# A nanobody against an XRE family transcriptional regulator

A histidine at the end of a helix marks this site on an XRE family transcriptional regulator, where both CDR2 and CDR3 of the starting nanobody reach it. The structures and binding effects here all come from structure prediction, not from laboratory measurement.

Target: MYPKLITAMREHNITEKDIARVLNIPYTTVRDRTKGKYSFTFEQAMLINKKLFPGYSSEELFEPKE

Starting nanobody: QVQLQESGGGLVQAGGSLRLSCTTSGFTSDIAVLSWFRQAPGEEREFVGEIYVDVDKTRYADSVKGRFTISRDNAKNTFYLQMNSLKTEDTAVYYCARLSLGGGYYGEAAYDPWGQGTQVTVSS

The two are predicted to dock like this:
Amino acid sequence: MYPKLITAMREHNITEKDIARVLNIPYTTVRDRTKGKYSFTFEQAMLINKKLFPGYSSEELFEPKE
Amino acid sequence: QVQLQESGGGLVQAGGSLRLSCTTSGFTSDIAVLSWFRQAPGEEREFVGEIYVDVDKTRYADSVKGRFTISRDNAKNTFYLQMNSLKTEDTAVYYCARLSLGGGYYGEAAYDPWGQGTQVTVSS
């Protein structure tokens, strides 16, 4: 689970469907990552950061909650 | 490098409309978020609104919601700020700016480059 990513999505009105569009993967695959079932790959995290949340650092955005 | 140039400013009566343009050049594919700011005399620059290019989503400051609309014309490498129902309080220099990677949000340092600005004056 990525608490900073979830907060950023809410603040910027960016949805899991928007992330799916940017990553070109199914919505349900994104939902599994935002809900913490699986992790995003490094390449996926970089694209989310660069394309949707450029003001954050990747470390900040994808810091996991244990 | 990306370059930005605003145009379309001018004098308009309250209640009127004006459309600003932000023409982009250089590596325009490097624009993920394009933001509009404004600065009235003696004030700090104030966020107006922005567009998330890859998902075509827009956000606006509360003071302009429902009156201003941001759009884009990919063929002309141009972003637009349509300003309707203008008020004297909207008088300012308007800037477009690209949100930088890793620079934070909302401060002037978060954006690079900035356009040079275009003056909008709303008379009563």

Numbering runs sequentially along each chain, without an antibody scheme. In CDR2, Tyr52 and Arg59 meet that histidine, target His12, while Val55 rests against target Asp18 and Leu52. Binder Asp54 and Lys57 form salt bridges with target Lys51 and Asp18, respectively. CDR3 follows the target's Pro54–Gly55 loop. Each trial modifies the parent, the best design so far.

## Trial 1

The Ala32Arg, Gly104Thr and Tyr106Ser variant is predicted to bind more weakly than the parent. It cannot be placed reliably. Arginine may be repelled by target Lys51, which Ala32 touches, and threonine may disturb the backbone hydrogen bond to target Gly55.

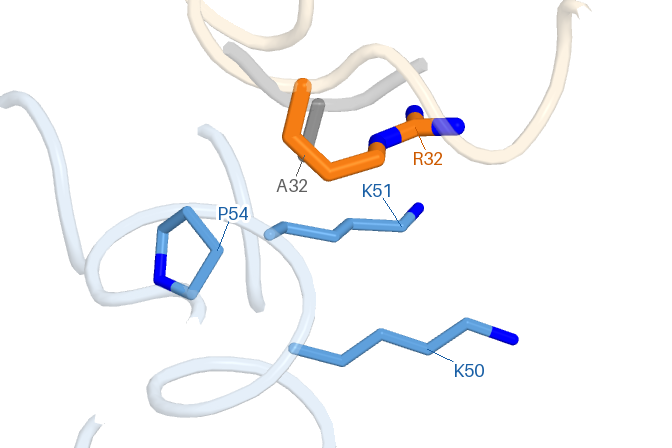
Ala32Arg near target Lys50, Lys51 and Pro54, with the old side chain gray, the new one orange and the target's residues blue. Each close-up shows one of several predicted models, with close polar atoms joined by dashes; only those that persist from model to model count as bonds in the text.

## Trial 2

Carrying Gly104Leu alone, the nanobody is expected to bind far more weakly than the parent. No convincing complex emerges. Glycine allows backbone angles that other residues resist, and the hydrogen bond to target Gly55 may depend on that freedom.

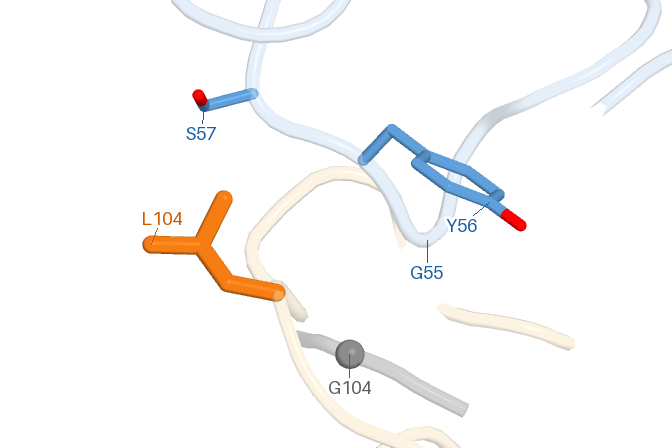
Gly104Leu beside target Gly55, Tyr56 and Ser57.

## Trial 3

Asp54Tyr, Gly102Arg and Tyr106Ser against the parent: the predicted advantage goes to the parent. Tyr54 still touches target Lys51 but cannot form the salt bridge. CDR3 also loses hydrogen bonds from position 102 to target Pro54 and from Tyr105 to target Gly55, so either loop could be responsible.

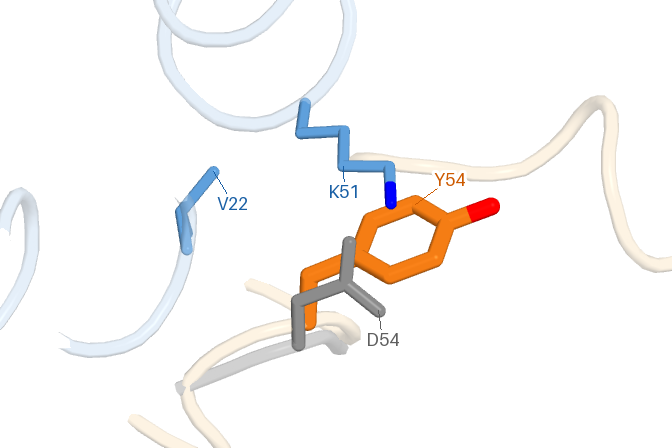
Asp54Tyr beside target Val22 and Lys51.

## Trial 4

For Arg59Thr, Leu99Trp and Tyr105Trp, modelled binding is far weaker than the parent's. The variant's placement is uncertain. Threonine may fall short of target His12, and the tryptophans may crowd the target loop around Pro54 and Gly55.

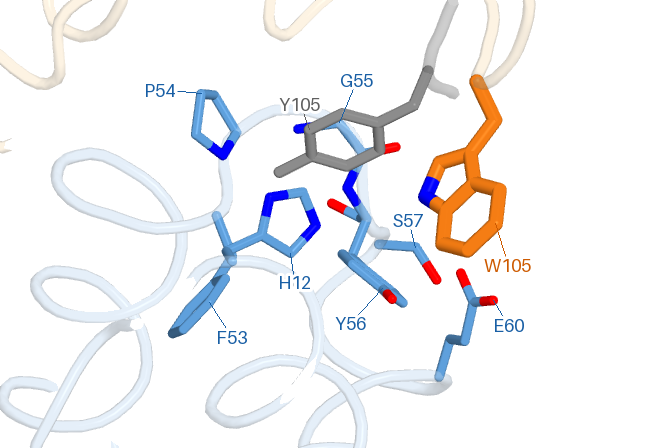
Tyr105Trp overlaid on the parent's pose, near target His12, Gly55 and Tyr56.

## Trial 5

With Arg59Lys, Gly104Glu and Tyr105Arg, the nanobody is predicted to be a weaker binder than the parent. Arg105 gains a salt bridge to target Glu60, but positions 59 and 105 let go of target His12, and the hydrogen bonds to target Gly55 disappear. The new charge pair apparently cannot compensate.

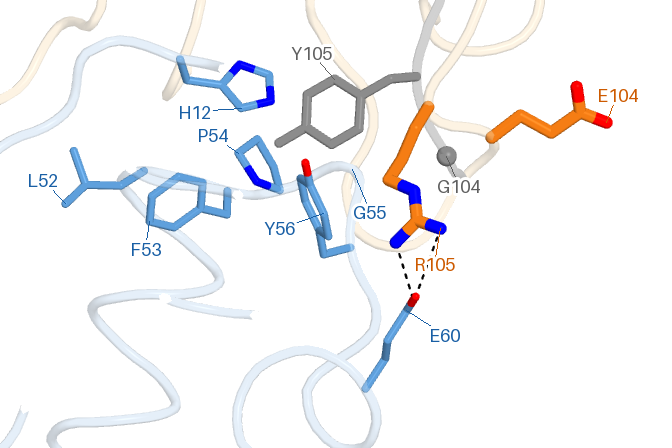
Tyr105Arg and Gly104Glu near target His12, Gly55 and Glu60.

## Trial 6

Set Leu101Gln, Gly102Asn and Tyr105Ser against the parent, and the prediction favors the parent. The new contacts are unresolved, but these polar replacements plausibly sacrifice the leucine's packing against target Lys50 and Pro54, and the tyrosine's against target His12 and Tyr56.

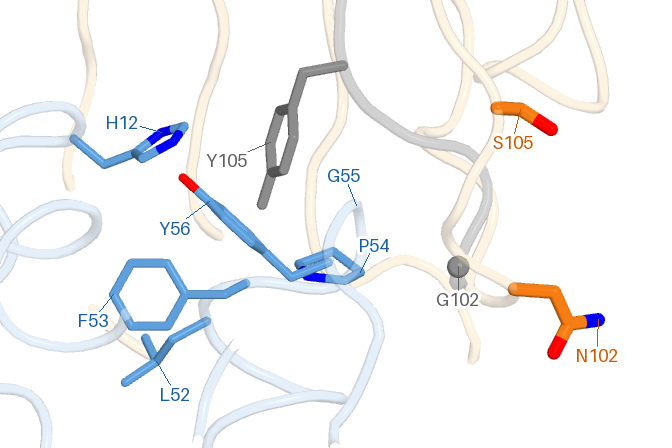
Tyr105Ser and Gly102Asn overlaid on the parent's pose, near target His12, Pro54 and Tyr56.

## Trial 7

The Val55Leu, Leu99Val and Tyr105His variant has stronger predicted binding and becomes the parent. The longer Leu55 keeps target Asp18 and Leu52, reaches Arg21 and Val22, and adds a backbone hydrogen bond to Arg21. Val99 still covers target Pro54. His105 hydrogen-bonds to target Glu60 and Ser100 to target Gly55, although Tyr52 loses its bond to target His12. Fuller packing at 55 is an attractive explanation, but no substitution is isolated.

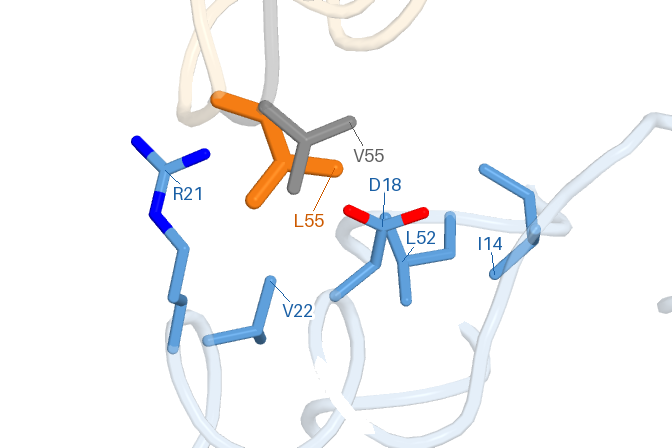
Val55Leu among target Asp18, Arg21, Val22 and Leu52.

## Trial 8

Carrying Tyr52Phe, Ser100Gln and Leu101Glu, the nanobody is expected to bind more strongly, and all three are kept. Phe52, lacking the hydroxyl, lies against target His12 as well as Ile14 and Leu52. Binder Glu50 gains a hydrogen bond to that histidine, and Arg59 closes onto it. This may outweigh the lost hydrogen bonds from binder positions 100 and 105 and the lost Asp54 salt bridge.

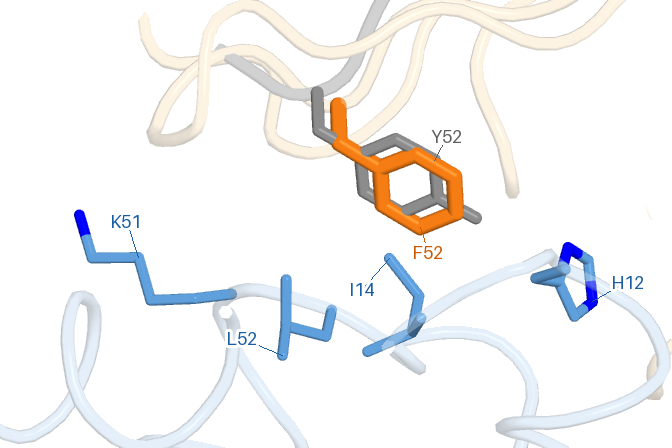
Tyr52Phe beside target His12, Ile14 and Leu52.

## Trial 9

Glu50Pro, Leu55Trp and Lys57Arg versus the parent: a large computed advantage to the parent. The variant finds no dependable orientation. Proline cannot reproduce the glutamate's hydrogen bond to target His12 and may distort the strand, while tryptophan may overfill the leucine's niche.

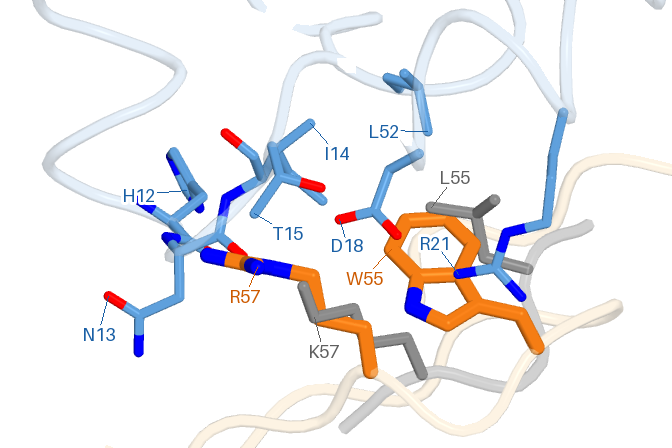
Leu55Trp and Lys57Arg overlaid on the parent's pose, near target Asn13, Asp18 and Arg21.

## Trial 10

For Asp54Val alone, predicted binding is stronger than the parent's, and the substitution is carried forward. The aspartate lies against target Lys51, no longer salt-bridged; valine only grazes target Val22, Lys51 and Leu52. Added contact does not explain the gain, which may come from removing an unpaired charge beside a hydrophobic patch.

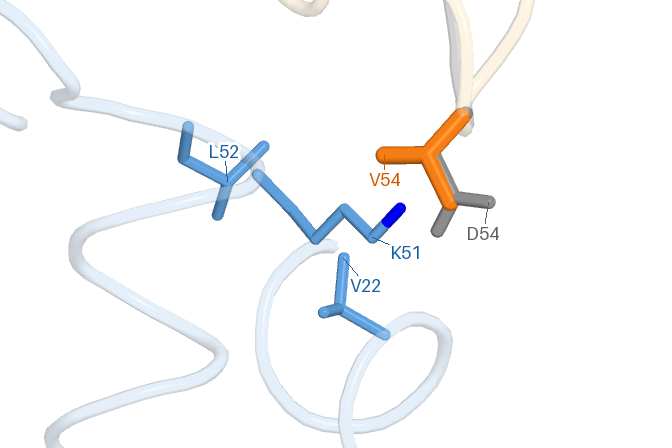
Asp54Val near target Val22, Lys51 and Leu52.

## Trial 11

With Leu55Val, Glu101Gly and His105Tyr, the nanobody is modelled as a far weaker binder than the parent. Val55 keeps the backbone bond to target Arg21 but no longer reaches Val22. Gly101 remains peripheral, and Tyr105 settling against target Tyr56 seems insufficient compensation.

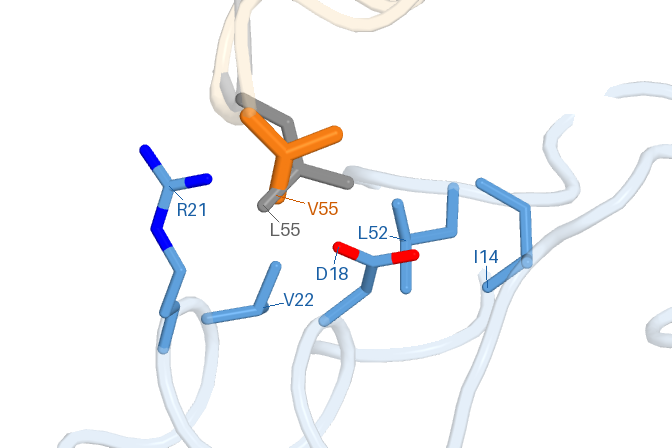
Leu55Val among target Asp18, Arg21, Val22 and Leu52.

## Trial 12

Val33Leu, Phe52Leu and Leu55Trp against the parent: the prediction heavily favors the parent. Without a trustworthy complex, we can only suspect crowding at target Pro54 and around Val22, together with loss of the aromatic face offered to target His12.

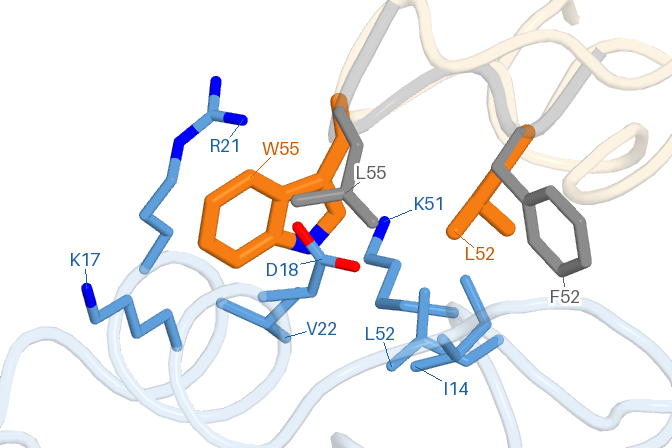
Leu55Trp and Phe52Leu overlaid on the parent's pose, near target Ile14, Arg21 and Val22.

## Trial 13

The Asp30Trp, Glu50Leu and Val54Leu variant has far weaker computed binding than the parent. Position 30 stays off the interface. Leu54 makes firmer contact with target Val22 and Lys51, but Leu50 forfeits the hydrogen bond to target His12, a plausible source of the drop.

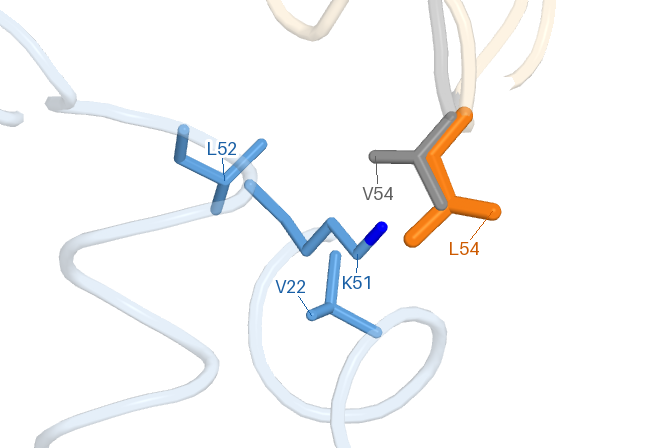
Val54Leu beside target Val22, Lys51 and Leu52.

## Trial 14

Carrying Asp30Gly, Gly102Leu and His105Phe, the nanobody is expected to bind more weakly than the parent. Leu102 gains a backbone hydrogen bond to target Pro54 and touches target Ser57. Phe105 only skims target Glu60, as histidine does, and Gly30 stays clear. These contacts do not explain the decline.

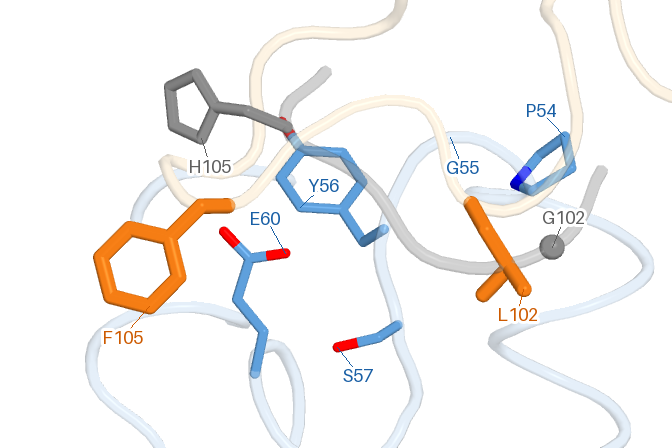
Gly102Leu and His105Phe near target Pro54, Ser57 and Glu60.

## Trial 15

Leu55Val, Gln100Ser and His105Tyr versus the parent: the parent leads by a wide predicted margin. Positions 100 and 105 make only glancing contact before and after, whereas Val55 loses packing against target Arg21 and Val22. As in trial 11, suspicion falls on the shorter side chain, though both variants also carry His105Tyr.

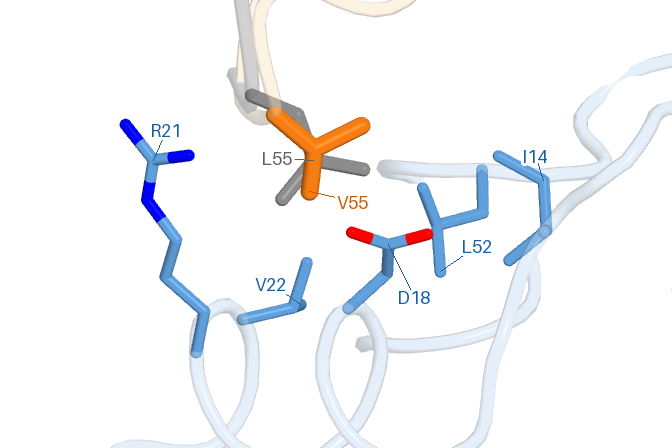
Leu55Val near target Asp18, Arg21, Val22 and Leu52.

## Trial 16

For Leu55Lys, Glu101Asp and Tyr106Arg, modelled binding is far weaker than the parent's. No reliable arrangement is found. Lysine would bring a positive charge beside target Arg21 and the hydrophobic Val22 and Leu52, probably a poor match; the other two positions contribute little contact in the parent.

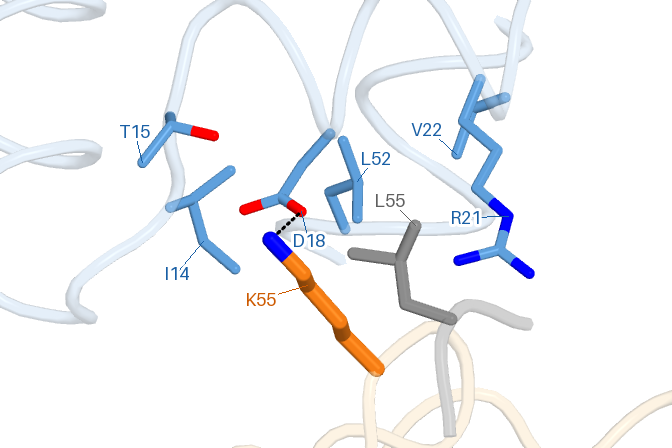
Leu55Lys near target Asp18, Arg21, Val22 and Leu52.

## Trial 17

With Gly107Ser alone, the nanobody is predicted to be a weaker binder than the parent. Neither residue makes lasting contact with the target, so the effect may be indirect, perhaps through the shape of CDR3.

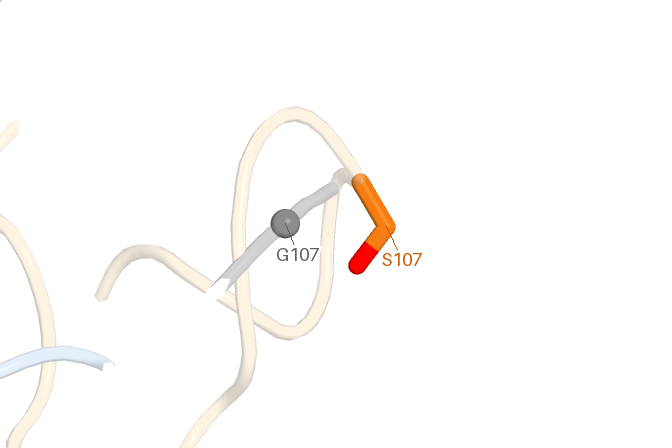
Gly107Ser, with the parent overlaid on the new pose and no target residue near enough to draw.

## Trial 18

Val33Pro, Leu55Gly and Tyr106Gln against the parent: the computed advantage is the parent's, and it is large. The variant's position is uncertain. Glycine removes the side chain spanning target Asp18, Arg21, Val22 and Leu52, and proline may reshape CDR1 where it meets target Pro54.

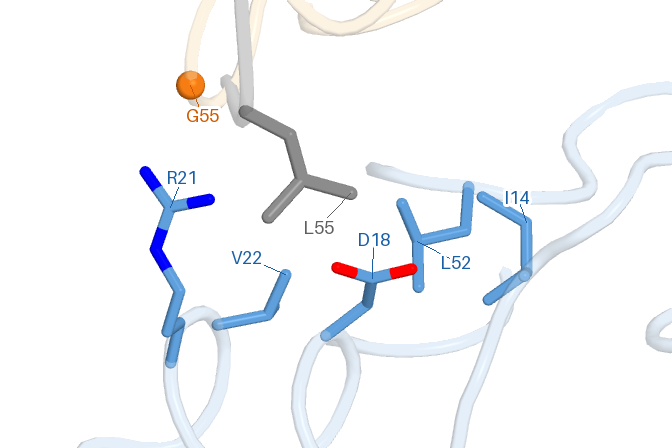
Leu55Gly overlaid on the parent's pose, near target Asp18, Arg21, Val22 and Leu52.

## What this target wants

The best design is the trial 10 variant, predicted to bind far better than the start. It carries Tyr52Phe, Asp54Val, Val55Leu, Leu99Val, Ser100Gln, Leu101Glu and Tyr105His.

Final nanobody: QVQLQESGGGLVQAGGSLRLSCTTSGFTSDIAVLSWFRQAPGEEREFVGEIFVVLDKTRYADSVKGRFTISRDNAKNTFYLQMNSLKTEDTAVYYCARVQEGGGHYGEAAYDPWGQGTQVTVSS

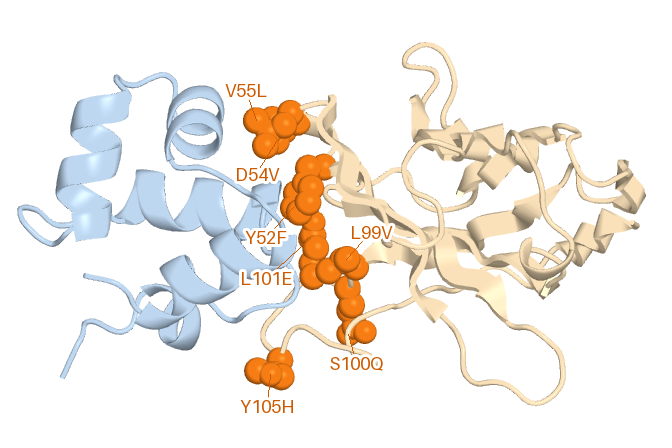
The final complex, target pale blue and binder pale orange, with side chains that differ from the start as orange spheres.

The predictions favor an interface carried mainly by CDR2. Glu50 offers target His12 a hydrogen bond, while aromatic Phe52 and long Arg59 lie against it. Leu55 covers the patch around target Val22 and Leu52, and Lys57 pairs with target Asp18 and bonds to the backbone of target Asn13. At 54, valine is preferred to an unpaired aspartate, the only gain traced to a single substitution. Elsewhere, small hydrophobic side chains suffice: Ala32 against target Lys51, and Val33 and Val99 against target Pro54. Gly104 supplies a backbone bond to target Gly55.

The predictions discourage replacing binder Gly104 or Gly107. With less certainty, because the substitutions come in groups, they also discourage removing Glu50 or making position 55 smaller, bulkier or charged.